# Tuning a minibinder against a Bacillota SCP domain protein

The target was an SCP domain-containing protein from Bacillota, possibly represented here by just one domain.

Target sequence: MKRKIQTTLSALALFAALALPASAARWQFIALPSGCGLPVSCWQQCPEQTCPDQSCPDTDCSGGSCTGQPDTPSTPEQPSEPDTPEAPSQPDSGSVLAEERAVVSLVNEIRAQYGLSALTLDESLCRYARVKSQDMQQNGYFSHESPTYGSPFDMMRSFGISYSYAGENIAMGYSSAQSVVDAWMNSAGHRANILSANFTSIGVGYVANGGYWTQWFLG

The binder was a 91-residue minibinder with four helices and a C-terminal strand.

Starting sequence: MKLKFTDEQFEKLMKLMEKAKEEGASDEEAFEILMEFFAENSPEFAEKVEKLKDLDPEEVAEKLIEIMANFYAQLKKTYGEKMKFHFIFHF

Backbone model:
């Protein structure tokens, strides 16, 4: 048994290396990053910039903000006007993550280069795609098939999503929108989803823990 | 989630992968090290790979990568911050 398995594995490993296009790596070996000491919770609460204070942040936060607003008069006493409250932060207003929006922007930049119409960012679809990414992270799997929800079609159906066309791309271990979009564009099957004329809308789900990404395309 | 290794097995993997990184191993070399570790230490992995021997060559490559990604996802889930190396995958 051990000898047969070892022979099979050696043949399969060599064959996998030869069967994949050299330019379309589906995996990379990467050291874990050692950041400047930023905890994950800091990132969750500060979507704008990196570090608000501490050692290196002042110089890191794009010195432009330090020079930014001499023209804004900080006149203290506003007259007591009737308060029109600033746009209230509604519970529904912040559900799409910056990373998710960035993927959509990058996809639409690529589509424009190919003469395709932009996909509409669907905010509810982003929330549902994030459920897929959370499912993969929480249950320790990486597959189009969910042990909880079934196929991508089953999962979409369980959410009441209607479509004539649907597609899914997934990724694990990527920490930036640019890197994950580049990776998908280097794979013919995933590139085909991004460049399909059949789709009209997109949702993206990102989970920072483990770097899980899901793209759902609908048409 | 049935992927469990002894502390000795896990420490061996971490040392192997750290040394591979230090020596500038290619992505393929690192993939092979991880695959051999799973095959030697997980009967479930060995069974799944054995089922591939009768498939067409392209299907073998695709399914092997899927199996590896799933086992790596389980490893990450089980060991979390104790991991000293990183793989990325996309489908």
């Amino acid at each position: 048994m051990k000898r047969k398995i070892q022979t099979t594995l050696s043949a399969l490993a060599l064959f996998a290396a030869l069967a994949l296009p050299a330019s379309a790596a589906r995996w990379q070996f990467i050291a874990l990053p050692s950041g400047c000491g930023l905890p994950v919770s800091c990132w969750q609460q500060c979507p704008e910039q990196t570090c608000p204070d501490q050692s290196c942040p002042d110089t890191d936060c794009s010195g432009g903000s330090c020079t930014g607003q001499p023209d804004t008069p900080s006149t203290p006493e506003q007259p007591s006007e009737p308060d029109t409250p600033e746009a209230p932060s509604q519970p529904d207003s912040g559900s799409v993550l910056a990373e998710e929006r960035a993927v959509v922007s990058l996809v639409n930049e690529i589509r424009a280069q190919y003469g395709l119409s932009a996909l509409t960012l669907d905010e509810s679809l982003c929330r549902y795609a994030r459920v897929k990414s959370q499912d993969m992270q929480q249950n320790g799997y990486f597959s189009h098939e969910s042990p909880t929800y079934g196929s991508p079609f089953d999962m979409m159906r369980s959410f009441g999503i209607s479509y004539s066309y649907a597609g899914e791309n997934i990724a694990m271990g990527y920490s930036s929108a640019q890197s994950v979009v580049d990776a998908w564009m280097n794979s013919a099957g995933h590139r085909a989803n991004i460049l399909s004329a059949n789709f009209t809308s997109i949702g993206v789900g990102y989970v920072a823990n483990g770097g899980y990404w899901t793209q759902w395309f609908l048409g | 989630m049935k992927l469990k290794f002894t502390d000795e097995q896990f420490e061996k993997l971490m040392k192997l992968m750290e040394k591979a990184k230090e020596e500038g191993a290619s992505d393929e070399e690192a993939f092979e090290i991880l695959m051999e570790f799973f095959a030697e230490n997980s009967p479930e992995f060995a069974e799944k790979v054995e089922k591939l021997k009768d498939l067409d060559p392209e299907e073998v490559a695709e399914k092997l990568i899927e199996i590896m990604a799933n086992f790596y996802a389980q490893l990450k889930k089980t060991y979390g911050e104790k991991m000293k190396f990183h793989f990325i995958f996309h489908f």

The site combined the target's hydrophobic N-terminal helices, its W27–A31 strand, its loop around F142, and its I170–Y174 stretch. All structures and outcomes here are model predictions, untested by experiment. Each variant was built from, and compared with, the best design so far, called the incumbent.

## 1. E28->D and F91->Y

Binder E28, in helix 2, grazed target W27. The terminal F91 packed against target F142 and I170, and its backbone hydrogen-bonded to I170 and H190.

With E28->D and F91->Y, the modelled complex seemed far more loosely bound. No reliable pose emerged, leaving no contacts to explain why two conservative mutations fared so badly. The starting design stayed.

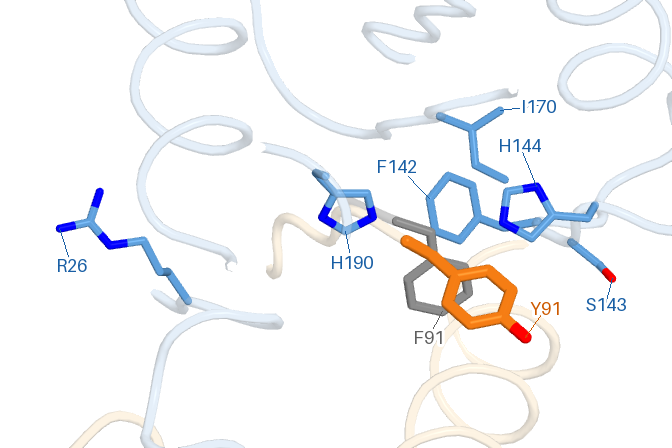
F91->Y near target F142, I170 and H190, with the old side chain gray, the new one orange and target residues blue. Throughout, dashed lines are the polar contacts of just the one model drawn; the discussion ignores those that don't recur across predictions.

## 2. Q74->A and H86->Y

Binder Q74, in helix 4, brushed target G140. H86, on the strand, paired backbones with target I30, packed on I30, L32 and G173, and hydrogen-bonded to G173's backbone.

Together, Q74->A and H86->Y pushed predicted binding upward, and both were kept. A74 formed a backbone hydrogen bond with target G140. Y86 held the I30 pairing but left G173 for target V40 and Q44. A small side chain may have let the helix approach the loop, and a larger ring may have covered more surface, but neither effect was isolated.

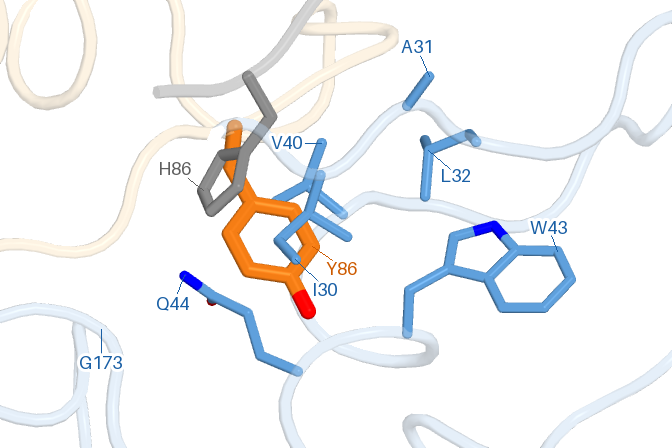
H86->Y among target I30, L32, V40, Q44 and G173.

## 3. H90->I and F91->Y

Binder H90 sat against target R26, A171, Y174, A183 and W184, pairing backbones with R26 and hydrogen-bonding to A25, Y174 and A183. F91 lay on target F142, H144 and I170.

For this variant, predicted affinity declined, so the incumbent stood. Y91 reproduced phenylalanine's contacts. I90 still occupied the pocket but lost histidine's hydrogen bonds and the R26 pairing, while binder I65 left target W27. Looser anchoring around target R26 and W27 may have been the cost.

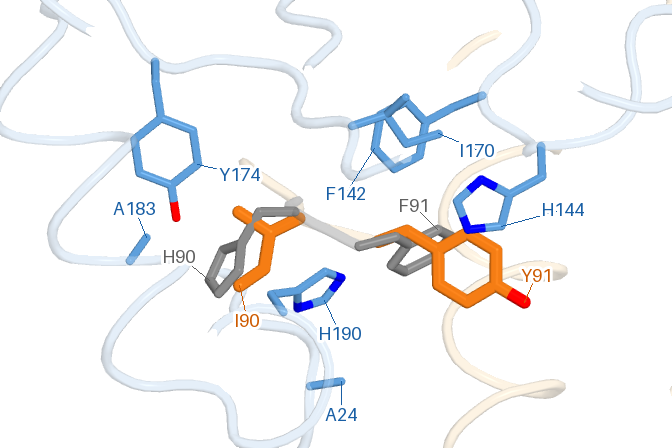
H90->I and F91->Y with target F142, I170, Y174, A183 and H190.

## 4. I65->F and H90->I

Binder I65, in helix 4, packed against target L20 and W27. H90 made its mixed polar and nonpolar contacts between target R26 and W184.

Making I65->F and H90->I was predicted to improve binding greatly, and this variant became the incumbent. F65 lay against target R26 and W27. This time I90 retained the R26 pairing while packing on target A171, Y174, A183, W184 and H190. Isoleucine plausibly suited this largely nonpolar pocket once the neighbouring strand was supported, perhaps by F65's ring, though the credit belonged to the pair.

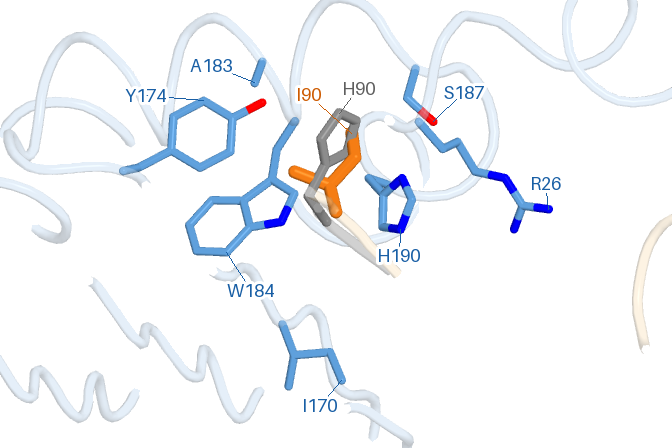
H90->I amid target R26, Y174, A183, W184 and H190.

## 5. P57->I, Y86->H and I88->F

Binder P57, in helix 4, only skimmed target F15. Y86 paired with target I30 and touched V40; I88 paired with target Q28 and packed on I30, G173 and Y174.

This triple variant was computed to bind about as strongly as the incumbent and was set aside. I57 packed on target F15, but the pose moved: H86 now paired with target Q28, and F88 with R26. The strand had slipped two residues, apparently exchanging one workable register for another.

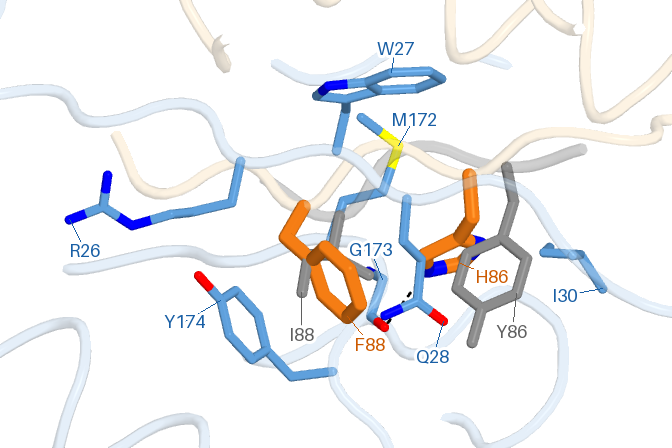
I88->F and Y86->H beside target R26, Q28, I30, G173 and Y174.

## 6. E36->N and Y72->R

Binder E36, in helix 2, rested on target L9, and Y72, in helix 4, on target M172.

Compared with the incumbent, this variant showed a large predicted loss of affinity and was dropped. It had no dependable pose. Replacing an aromatic ring with a charge beside methionine could have spoiled hydrophobic packing, although E36->N could not be ruled out.

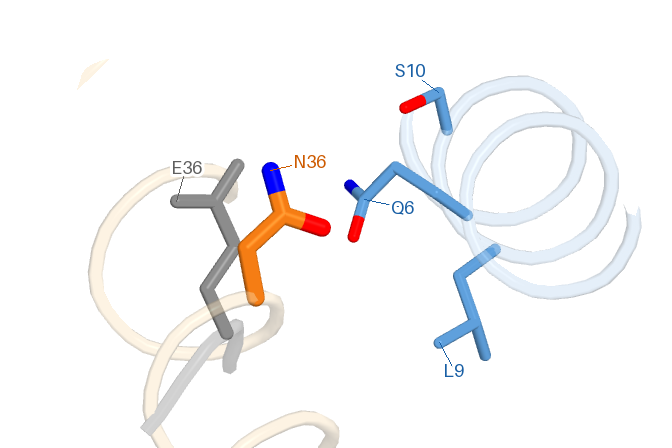
E36->N near target Q6, L9 and S10.

## 7. D56->W, A73->Y and K77->T

Binder D56, in a loop, made no lasting target contact. In helix 4, A73 nestled against target Y141 and M172, and K77 lay along target Q138 and G140.

With these mutations, the modelled complex seemed much more loosely bound, and none was retained. The binder could not be placed confidently. Tyrosine may have overfilled alanine's space, threonine may have weakened the helix, or tryptophan may have disturbed the loop.

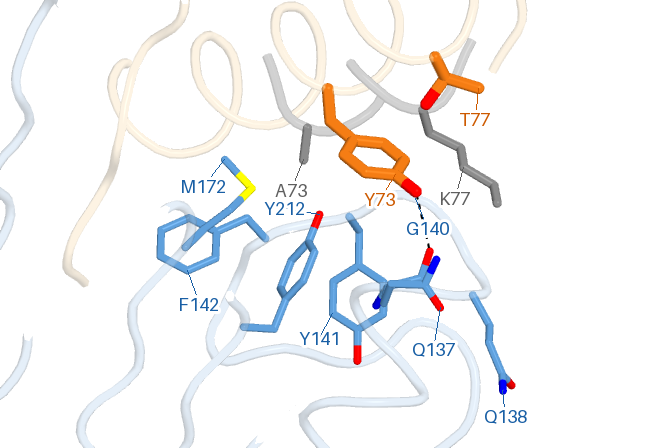
A73->Y and K77->T facing target Q138, G140, Y141 and M172.

## 8. M17->L and E66->Q

Binder M17, in helix 1, packed on target F29, while E66, in helix 4, hydrogen-bonded to target S143.

These mutations pushed predicted binding sharply downward and were discarded. L17 still met target F29, and Q66 touched S143 but hydrogen-bonded to F142's backbone instead. Elsewhere, binder E62 lost its salt bridge to target R26, and binder D27 its backbone hydrogen bond to target W27. Those indirect losses may have mattered, since the local changes hardly explained the drop.

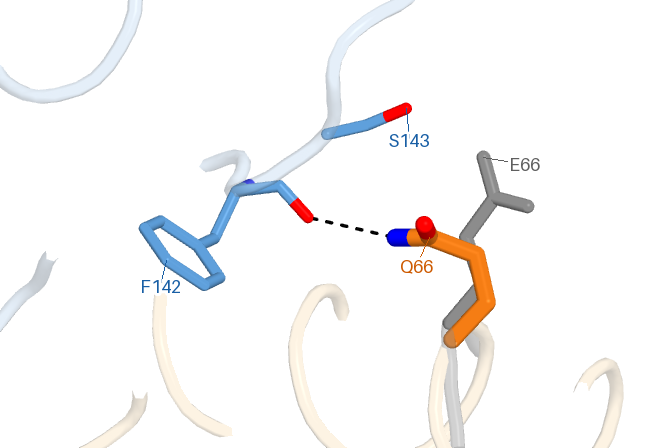
E66->Q next to target F142 and S143.

## 9. F65->D and K84->V

Binder F65 covered target R26 and W27. K84, in the loop before the strand, lightly touched target L32 and V40.

For this variant, computed affinity declined steeply, and the incumbent remained. No credible pose formed. Despite the nearby arginine, a short, charged aspartate was probably a poor substitute for the nonpolar surface that isoleucine or phenylalanine offered target W27. Valine's share was unknown.

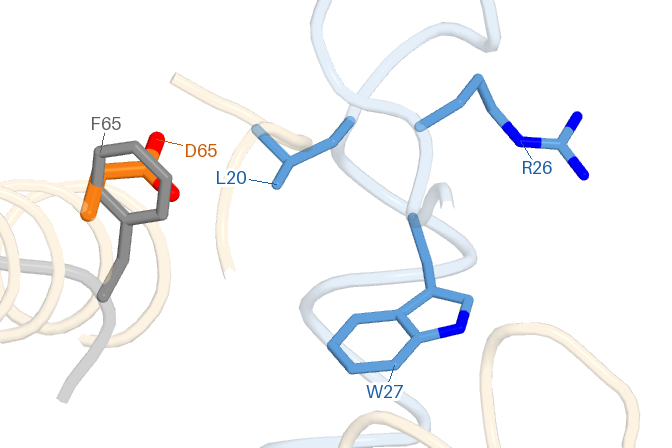
F65->D by target L20, R26 and W27.

## 10. F87->L and I90->F

On the binder strand, F87 packed against target W27 and F29, and I90 filled the pocket lined by target Y174, A183 and W184.

Making F87->L and I90->F was expected to compromise binding severely, so neither was adopted. The pose was too uncertain to interpret. Leucine may have underfilled the aromatic cluster, or phenylalanine may have crowded a pocket that accommodated histidine and isoleucine.

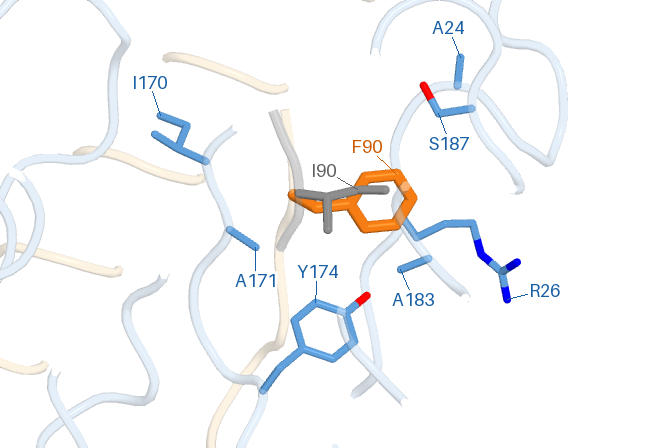
I90->F with target R26, A171, Y174 and A183.

## 11. N70->S, I88->K and F91->Y

Binder N70, in helix 4, hydrogen-bonded to target F142's backbone. I88 packed on target Q28, I30, G173 and Y174, and F91 on target F142–H144 and I170.

This variant was predicted to bind more strongly than the incumbent and replaced it. S70 preserved the hydrogen bond and added packing on target Y141. K88 kept its backbone pairing with target Q28 but packed only on G173 and Y174, while Y91 matched F91's contacts. Binder K77 and E81 gained hydrogen bonds to the backbones of target Q138 and V40, respectively. The smaller serine may have helped seat the helix, but no mutation could be credited alone.

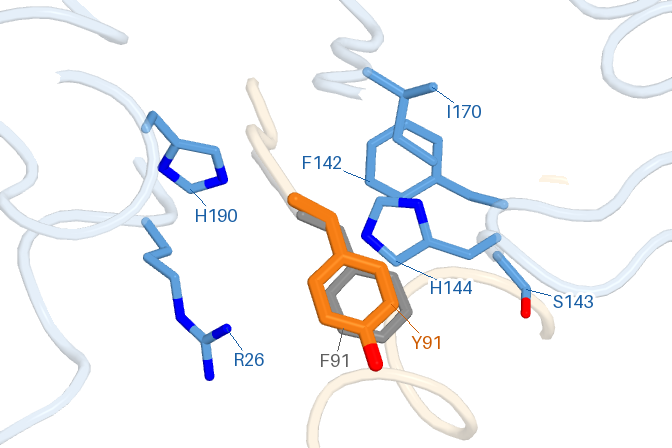
F91->Y against target F142, S143, H144, I170 and H190.

## 12. A39->F, E40->A and K84->R

In binder helix 2, A39 grazed target I5 and L9, and E40 had no stable contact. K84 paired backbones with target L32.

Compared with the incumbent, this variant showed essentially no change in predicted affinity and was not kept. F39 packed on target I5, T8 and L9, A40 brushed I5, and R84 retained the pairing. Binder K21 lost its hydrogen bond to target L32. The added packing perhaps offset that loss, or simply counted for little.

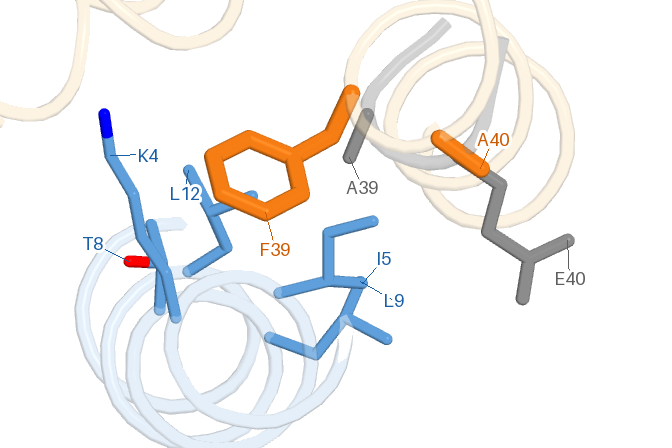
A39->F and E40->A along target I5, T8, L9 and L12.

## 13. E28->D and K84->N

Binder E28 now packed on target A24, and K84 was paired with target L32.

With E28->D and K84->N, the modelled complex seemed about as tightly bound, leaving the incumbent in place. D28 hydrogen-bonded to target W27, and N84 kept the pairing, which needed no particular side chain. Both mutations from variant 1 had now been tolerated in other backgrounds, suggesting that its result depended on context.

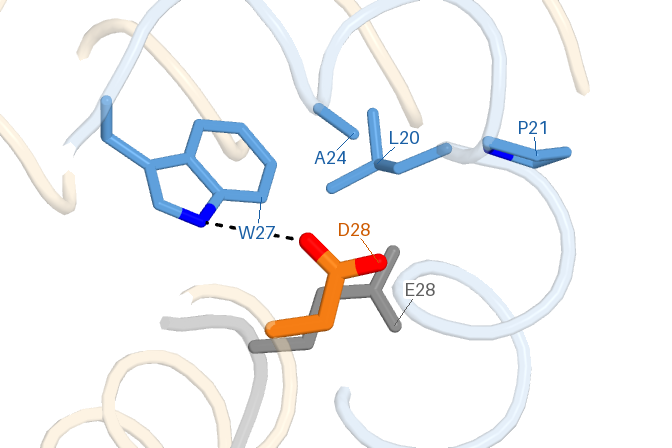
E28->D close to target A24 and W27.

## 14. K21->N and E50->L

Binder K21, in helix 1, packed on target A31 and hydrogen-bonded to L32's backbone. E50, in helix 3, just reached target T8.

These mutations left predicted binding basically level and were not carried forward. N21 touched target F29 and A31 without the hydrogen bond, and L50 packed on target I5 and T8. Again, extra hydrophobic contact with the target's N-terminal helix brought no evident net gain.

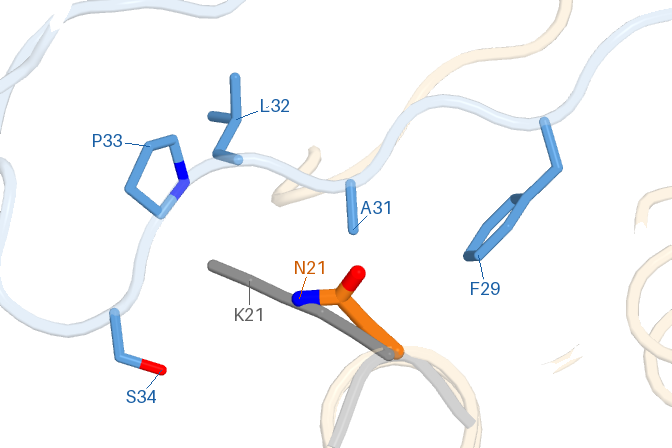
K21->N alongside target F29, A31 and L32.

## 15. K21->R and E36->D

Binder K21 contacted target A31 and L32, whereas E36 no longer touched the target consistently.

For this variant, predicted affinity held roughly steady, and the incumbent stayed. R21 packed on target A31 without bonding to L32, and D36 grazed target L9. Lysine's hydrogen bond therefore appeared dispensable.

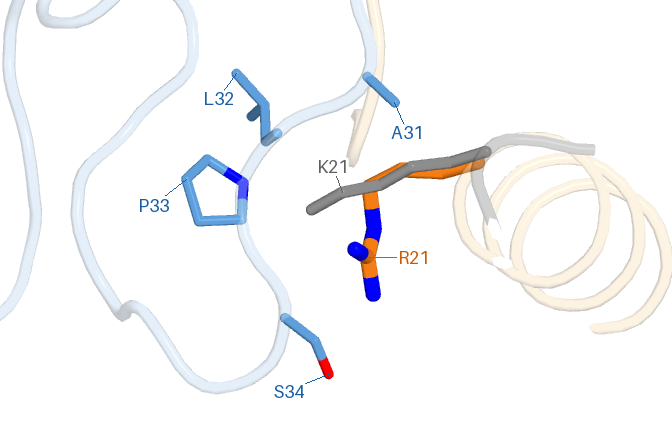
K21->R near target A31, L32 and P33.

## The final design and what the target wants

Variant 11 was the best overall, carrying I65->F, N70->S, Q74->A, H86->Y, I88->K, H90->I and F91->Y. It had a confidently modelled interface and was predicted to bind far better than the start.

Final sequence: MKLKFTDEQFEKLMKLMEKAKEEGASDEEAFEILMEFFAENSPEFAEKVEKLKDLDPEEVAEKLFEIMASFYAALKKTYGEKMKFYFKFIY

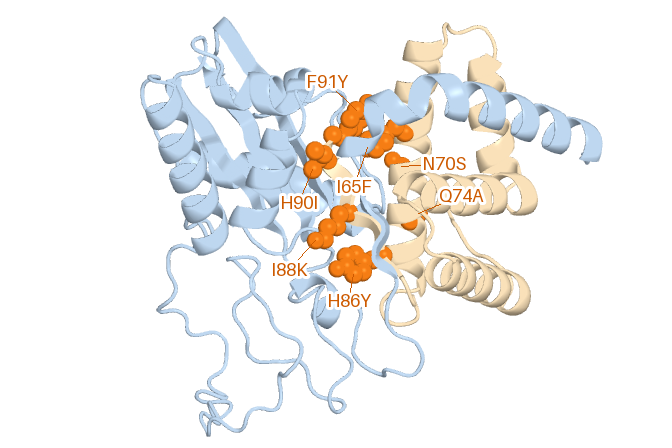
The final complex, with the target pale blue, the binder pale orange and side chains that differ from the start as orange spheres.

The predictions favored a binder strand that paired on both edges: positions 84, 86, 88 and 90 with target L32, I30, Q28 and R26, and positions 89 and 91 with target M172 and I170. The favored side chains were aromatic at 86, 87, 89 and 91, with isoleucine at 90. Position 88 accepted lysine.

On binder helix 4, they favored phenylalanine at 65 against target R26 and W27, tyrosine at 72 against target M172, and small residues at 70, 73 and 74 against target G140–F142. Binder E62, E66 and K77 supplied polar contacts. Binder positions 21 and 84 were permissive, and added hydrophobic bulk at 39, 50 or 57 showed no net benefit.

The predictions argued against charge at binder 65 or 72, large rings at 73 or 90, a smaller residue at 87, and M17->L with E66->Q. Because mutations always came in groups, these remained suspects rather than isolated causes.